Biochemist: The target is a TPR repeat-containing protein from Shewanella sp. HN-41: MFIKSEQFFDAKLALKELCHLSPRYLTKLAHLEFLTGDSLAAVNTYNEYLSQFGEDIHAWIALANVFIRLGAIESAQIALNYVLSVEPDNKQATTLLSSLS

The starting nanobody, numbered sequentially like the target, is: QVQLVESGGGSVQAGGSLRLSCAASGVTSSIFGMGWFRQAPGKQREFVAAINLRNGRAYYADSVKGRFTITRDNAKNTMYLQMDSLKPEDTAVYYCNANARTRGGLLEAYWGQGTQVTVSS

Predicted structure:
């Protein structure tokens, strides 16, 4: 779905307000920031989420993908290795990690 | 910056025990996980154990499950590795590792200098 940049801006504002009510919306905001090319904002938003929900391996994988787009390969590897320490049979993390070598 | 200091290495006979310690200092609030790796001569560094600093949950390599126990002391920013039923194949330099968030949200790994563990027959 293609959305005008104005509509993305409005969606980000709405999600920021929702994050005041519940931190569970932080991953939705981070994903929208990532999709719209605001990768540095996405990093900050995922890290805010993970400071509270550090066991959420889905969010760690999402953050690793943001790092890959930024070219922050060492950060991506650290995130993916953390996922594998928690869930050694995670195929998504294994596949991503092998593509970085 | 984070500094890691290992201690507790040494020589023991097979079947013996050792307890390694790793004290973290510096910007320790940025650390989200700590763990132990080891490297034997001529081999790649390998994962041994890790602990999540928020909930205390521990994770182990298959080769050490049931023999090694990782714990932490919240008050001292110190992590421990209790190594029981040691085997000659556990002989290696053991490295403490901490993973942290840096400014700008990137991640960085910190390593200690290593402590030698030698297990003789």
């Amino acid at each position: 779905m293609f959305i005008k940049s104005e509509q993305f801006f409005d969606a980000k504002l709405a999600l920021k307000e929702l994050c005041h009510l519940s931190p569970r919306y932080l991953t939705k905001l981070a994903h929208l920031e990532f999709l719209t090319g605001d990768s540095l904002a996405a990093v900050n938003t995922y890290n805010e989420y993970l400071s509270q929900f550090g066991e959420d391996i889905h969010a760690w994988i999402a953050l690793a993908n943001v790092f890959i787009r930024l070219g922050a390969i060492e950060s991506a590897q650290i995130a993916l290795n953390y996922v594998l320490s928690v869930e050694p049979d995670n195929k998504q993390a294994t596949t991503l990690l092998s593509s970085l070598s | 910056q984070v500094q890691l200091v290992e201690s507790g290495g040494g020589s023991v006979q097979a079947g013996g025990s050792l307890r390694l310690s790793c004290a973290a200092s510096g910007v320790t609030s940025s650390i989200f996980g700590m763990g132990w790796f080891r490297q034997a001569p001529g081999k790649q560094r390998e994962f041994v154990a890790a602990i999540n600093l928020r909930n205390g949950r521990a994770y182990y390599a298959d080769s050490v499950k049931g023999r090694f126990t990782i714990t932490r002391d919240n008050a001292k920013n110190t992590m421990y590795l209790q190594m029981d039923s040691l085997k000659p194949e556990d002989t290696a330099v053991y490295y403490c590792n901490a993973n942290a968030r840096t400014r700008g949200g990137l991640l960085e790994a910190y390593w200690g200098q290593g402590t030698q563990v030698t297990v003789s027959s």

Structural biologist: All structures and binding outcomes here are computed predictions, not experimental measurements.

Biochemist: How does N55D+Y59L+G104D in the binder compare with the start?

Structural biologist: It ranks far worse, with no reliable binding pose. Originally, Y59 in CDR2 rests on target S85 and V86, while N55 only grazes target E55, and G104 in CDR3 grazes target V43 and N44. An aspartate near E55 could be repelled, but the swaps' effects can't be separated.

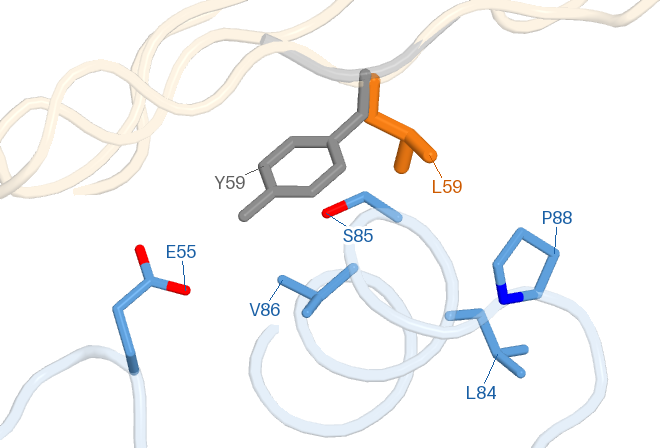
Y59L overlaid on the earlier pose near target E55, S85 and V86, with the old side chain gray, the new one orange and target residues blue. Throughout, dashed lines are the polar contacts of just the one model drawn; only those that persist from model to model count as bonds in the text.

Biochemist: What about G105S+L107F+A109L in CDR3?

Structural biologist: A large predicted loss, again without a dependable pose. In the reference, our best design so far, G105's backbone hydrogen-bonds to target N47. L107 nestles against target F67, S75, I78 and A79, with a backbone hydrogen bond to S75, and A109 lies on I78. Every swap adds bulk, so crowding is plausible.

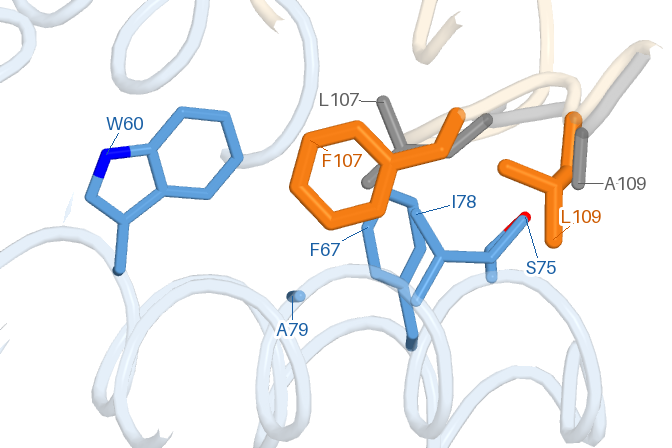
L107F and A109L overlaid on the earlier pose near target F67, S75, I78 and A79.

Biochemist: What does the charge reversal E108R do?

Structural biologist: It is predicted to be neutral. The glutamate only brushes target I78, and arginine brushes I78 and E74 without forming a salt bridge. Binder R54 gains contact with target S51, but the reference stays.

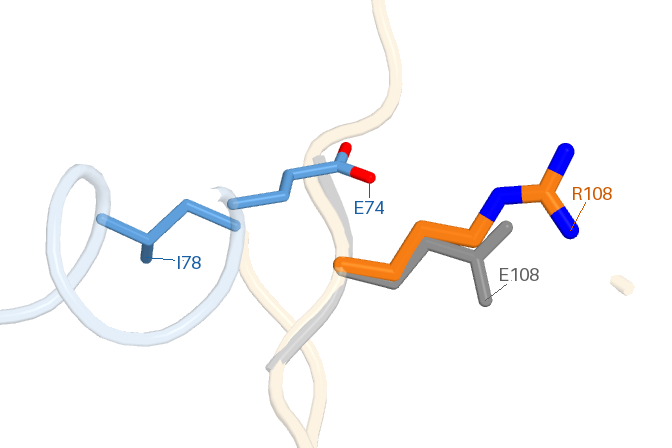
E108R beside target E74 and I78.

Biochemist: And L53I, in CDR2?

Structural biologist: That variant ranks better and becomes the reference. Neither residue keeps a consistent contact with the target, so contacts don't explain the gain. Isoleucine branches closer to the backbone and might influence the loop's shape.

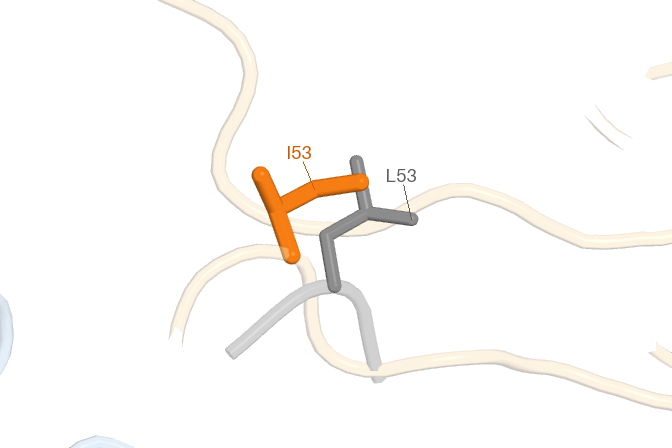
L53I, with no target residue close enough to draw.

Biochemist: How does E108R fare with I53 in place?

Structural biologist: It ranks about the same and isn't kept. Both side chains merely skim target I78, suggesting a position at the edge of the interface.

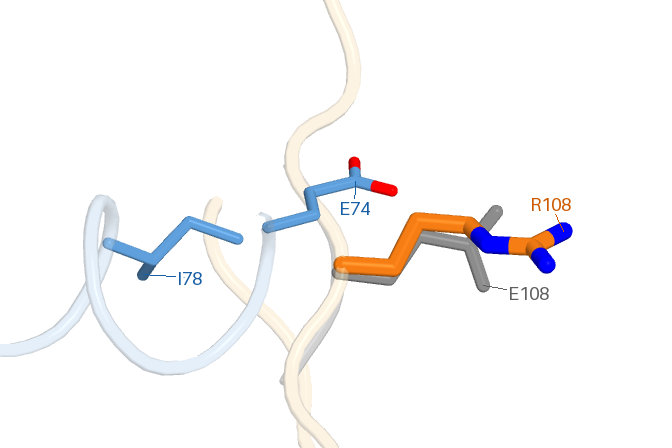
E108R near target E74 and I78.

Biochemist: What happens with Y59L alone?

Structural biologist: It is predicted to be deleterious. In the current reference, Y59 hydrogen-bonds to target E55 and lies against E55 and V86. Leucine makes only glancing contact with target S85 and V86, probably because it lacks the ring's reach, and it has no hydroxyl to offer.

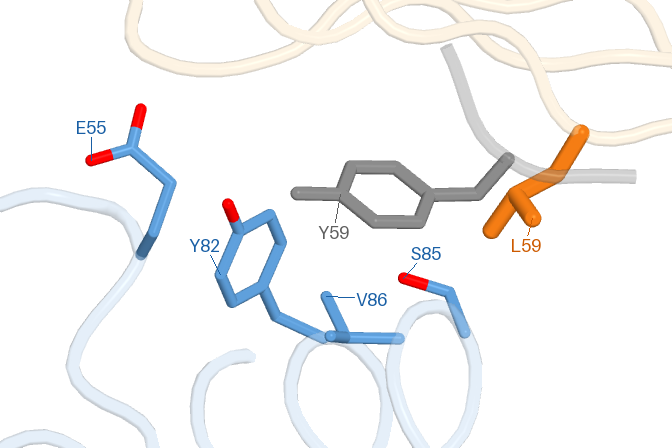
Y59L near target E55, Y82, S85 and V86.

Biochemist: And N52P, in the same loop?

Structural biologist: It ranks worse. Binder N52 hydrogen-bonds to target E55, whereas proline just grazes target Y82. Proline has no hydrogen-bond donor and restricts the backbone, and either could matter.

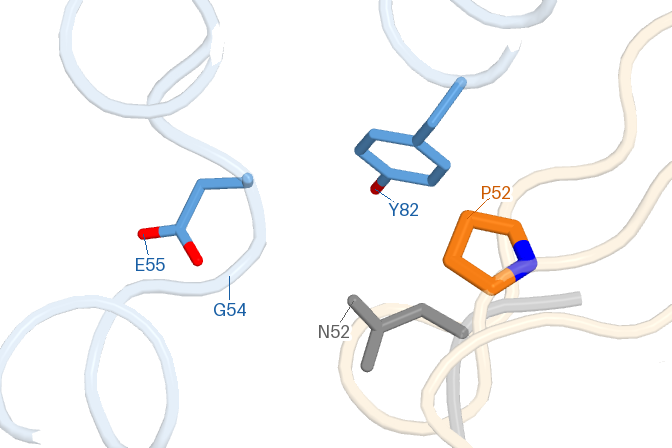
N52P near target G54, E55 and Y82.

Biochemist: What does N55S give?

Structural biologist: A predicted gain, so S55 joins I53 in the reference. Asparagine and serine both hydrogen-bond to target E55, leaving the reason unclear. The shorter serine may make that bond from a more comfortable position.

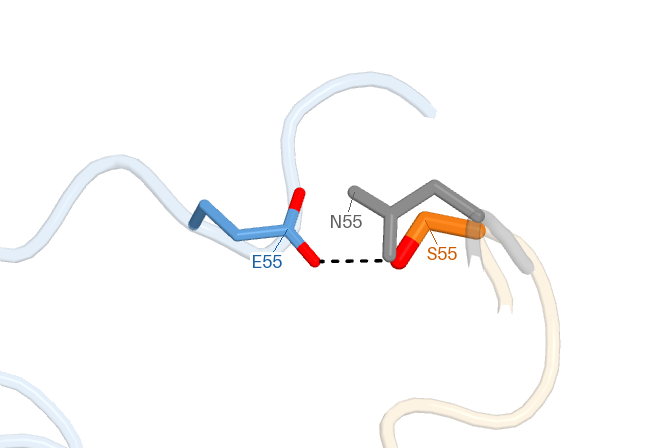
N55S beside target E55.

Biochemist: How about N52K?

Structural biologist: That is a predicted loss. In this reference, N52 lightly touches target G54, E55 and Y82. Lysine settles against Y82 and binder Y59 gains contact with target S85, but binder R57 comes off target E55. Lysine forms no salt bridge to that glutamate. Together with the proline result, this suggests the spot suits a compact polar side chain.

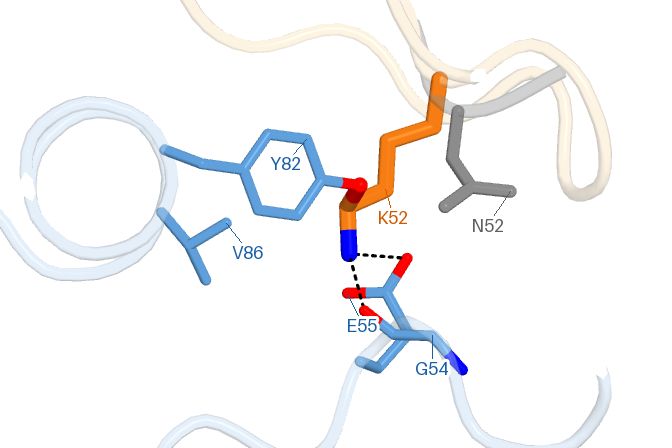
N52K near target G54, E55, Y82 and V86.

Biochemist: And E108R on the reference carrying I53 and S55?

Structural biologist: No predicted change, so glutamate stays. Either residue has only marginal contact with target I78, and the sign of the charge appears to matter little.

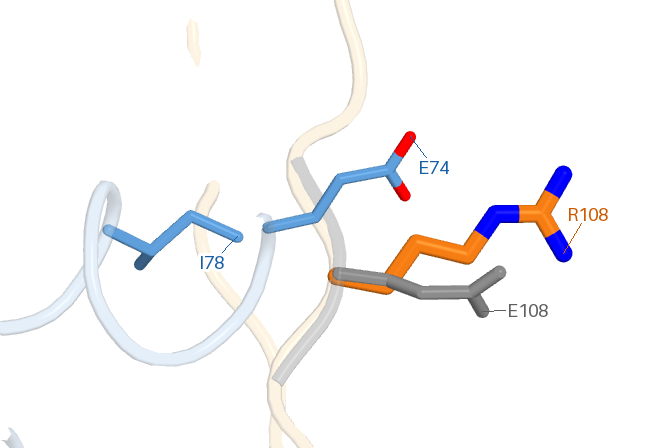
E108R alongside target E74 and I78.

Biochemist: What about L107T?

Structural biologist: It ranks far worse, and no pose can be trusted. This single swap isolates the leucine that sits among target F67, S75, I78 and A79. Threonine is shorter and more polar, so it probably leaves that largely hydrophobic patch poorly covered, and may unsettle the backbone hydrogen bond to S75.

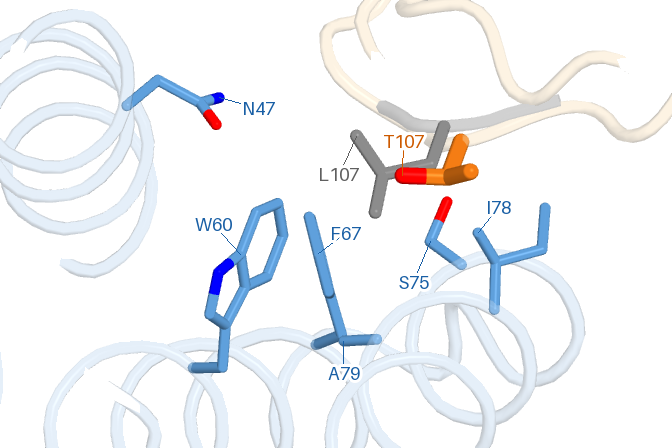
L107T overlaid on the earlier pose near target F67, S75, I78 and A79.

Biochemist: And its neighbor, with L106F?

Structural biologist: The swap is predicted to be neutral and isn't carried forward. Leucine leans on target F67, while phenylalanine also reaches target L40, L70 and A72. There is evidently room for a ring, but the wider contact brings no predicted advantage.

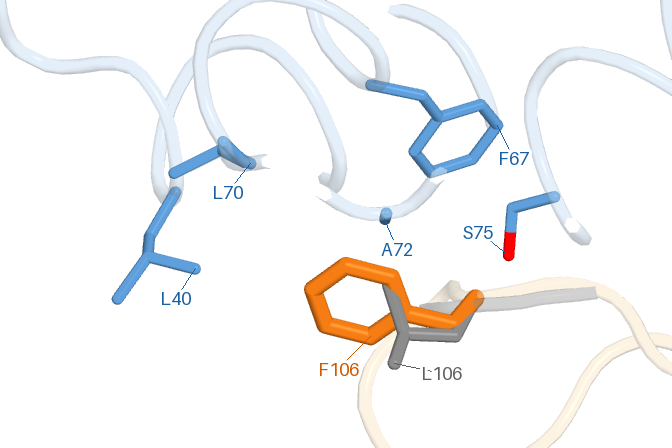
L106F among target L40, F67, L70 and A72.

Biochemist: What comes of E108P?

Structural biologist: A large predicted loss, with no credible pose. The glutamate hardly meets target I78 and arginine can replace it, so the backbone is the likely issue. Proline removes an amide hydrogen and constrains the chain right beside binder L107.

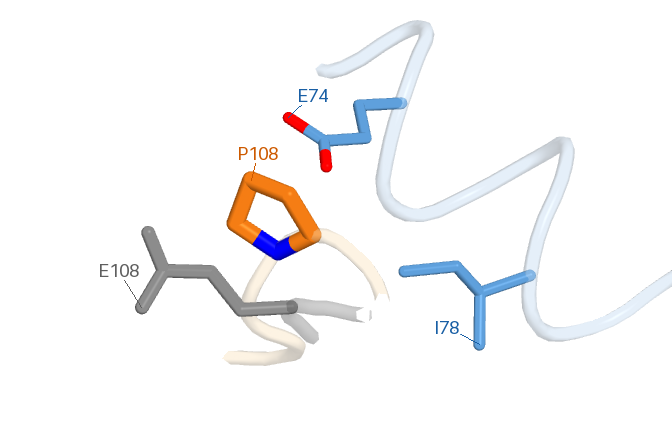
E108P overlaid on the earlier pose near target E74 and I78.

Biochemist: How does Y59Q+G104A+L106F do?

Structural biologist: It ranks far worse. Position 59 trades contact with target V86 for S85, and the binder's framework residue F47 loses S85. Alanine at 104 skims target V43 and N44 as glycine does, and F106 extends from target F67 to L70 and A72. Since L106F alone is neutral, suspicion falls on losing the tyrosine ring or the glycine's flexibility, though neither is isolated here.

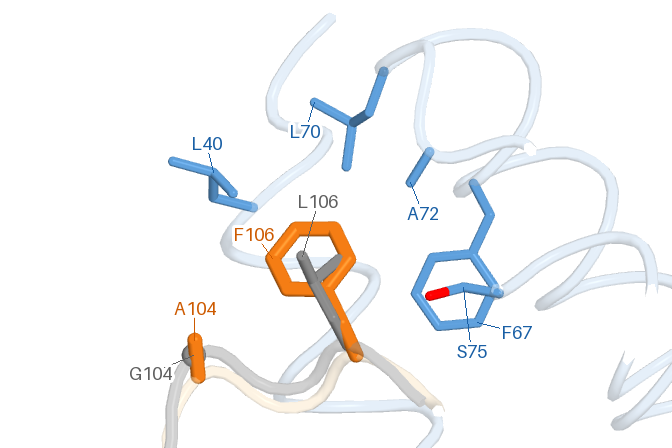
L106F and G104A, with target L40, F67, L70, A72 and S75.

Biochemist: And Y59H+L106Y+L107S?

Structural biologist: It is predicted to be strongly deleterious, and the pose becomes unreliable. The swaps replace Y59 on target V86, L106 on target F67 and L107 in its hydrophobic patch. A small polar residue at 107 echoes L107T and could be enough, but the other swaps may contribute.

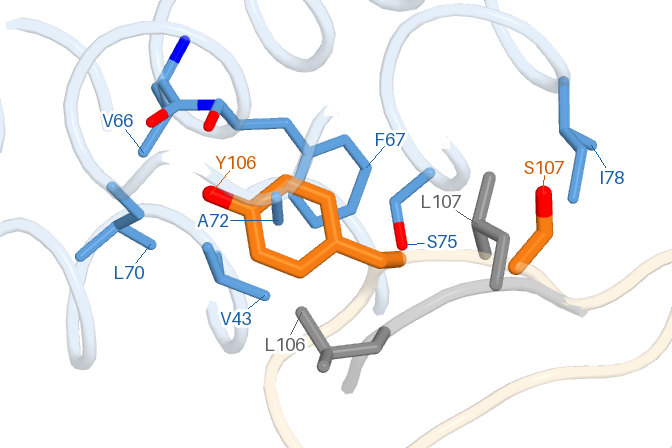
L107S and L106Y overlaid on the earlier pose near target F67, L70, S75 and I78.

Biochemist: What about R54F+E108D+A109G?

Structural biologist: A large predicted loss. R54 lies against target S51 and hydrogen-bonds to its backbone; phenylalanine instead lies on target G54, E55 and Y82. D108 puts a negative charge near target E74, and G109 keeps little of alanine's contact with target I78.

Elsewhere, binder F32 gains target I78 and Y82, and binder N52 hydrogen-bonds to Y82. However, binder F47 loses target S85, R57 loses target E55, and R101 loses its hydrogen bond to target N47. The interface seems to shift, and no single swap can be blamed.

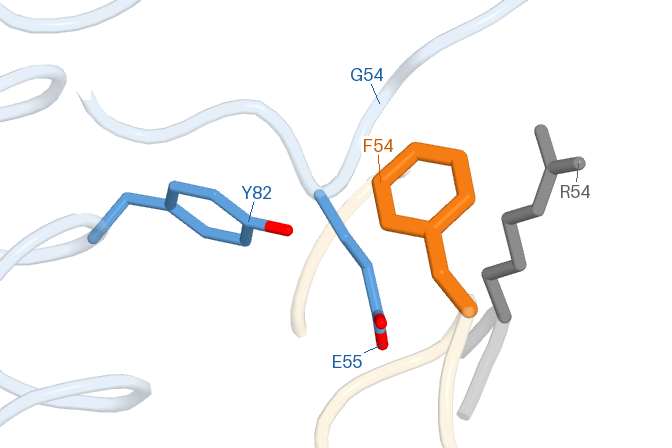
R54F near target G54, E55 and Y82, with the old binder overlaid on the new pose.

Biochemist: And G33Q+R103A+E108R?

Structural biologist: It ranks better, and all three swaps enter the reference. G33 in CDR1 has no lasting target contact, whereas glutamine lies against target Y82 and hydrogen-bonds to target S85. Binder F32 and N52 also close in on Y82, with N52 hydrogen-bonding to it. Position 103 stays off the target, and 108 still only brushes I78. G33Q is the likeliest contributor, but no variant separates it from the others.

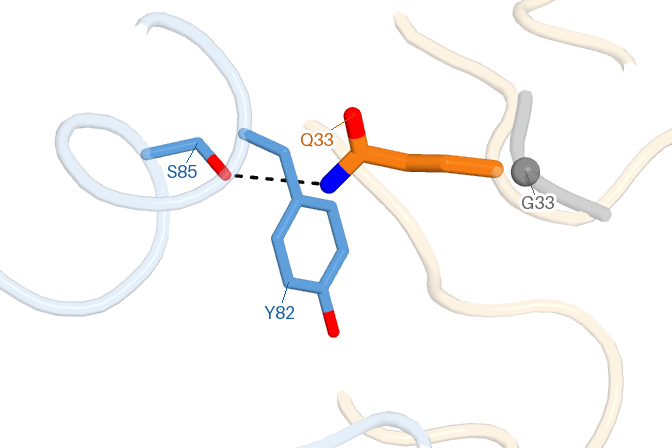
G33Q beside target Y82 and S85.

Biochemist: Which design is best overall?

Structural biologist: That one, carrying G33Q+L53I+N55S+R103A+E108R. It ranks far better than the start and has a confidently predicted interface: QVQLVESGGGSVQAGGSLRLSCAASGVTSSIFQMGWFRQAPGKQREFVAAINIRSGRAYYADSVKGRFTITRDNAKNTMYLQMDSLKPEDTAVYYCNANARTAGGLLRAYWGQGTQVTVSS

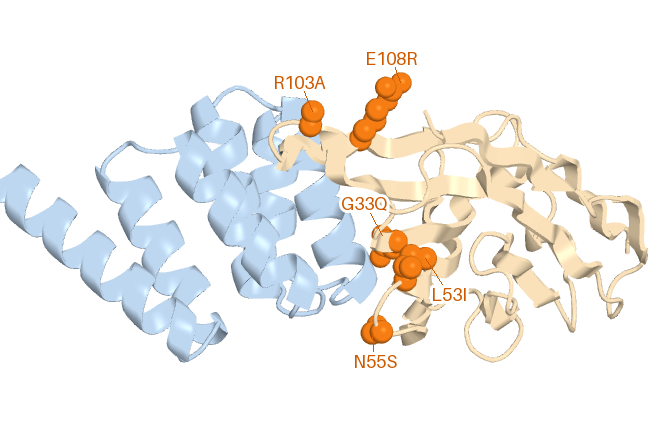
The final complex, with the target pale blue, the binder pale orange and side chains that differ from the start as orange spheres.

Biochemist: So what does this target want from a binder?

Structural biologist: The predictions favor hydrophobic CDR3 residues against target F67, S75, I78 and A79. Leucine at binder 107 is central, with leucine or phenylalanine at 106, and A109 and N99 resting on I78. Binder R101 and the G105 backbone hydrogen-bond to target N47.

Around target E55 and Y82, they favor compact polar groups: asparagine at binder 52, serine at 55 and probably glutamine at 33, which also reaches S85. Aromatic residues complete the surface, with binder F32 on target W60 and Y82, F47 on S85, and Y59 on S85 and V86. Binder R54 hydrogen-bonds to the target S51 backbone, R57 lies on E55, and isoleucine is preferred to leucine at 53 without steady contact.

They disfavor a small polar residue at binder 107, proline at 52 or 108, lysine at 52 and leucine at 59. Aspartate near target E55 or E74 and extra bulk at 105, 107 and 109 also look risky, though that evidence comes only from combined swaps.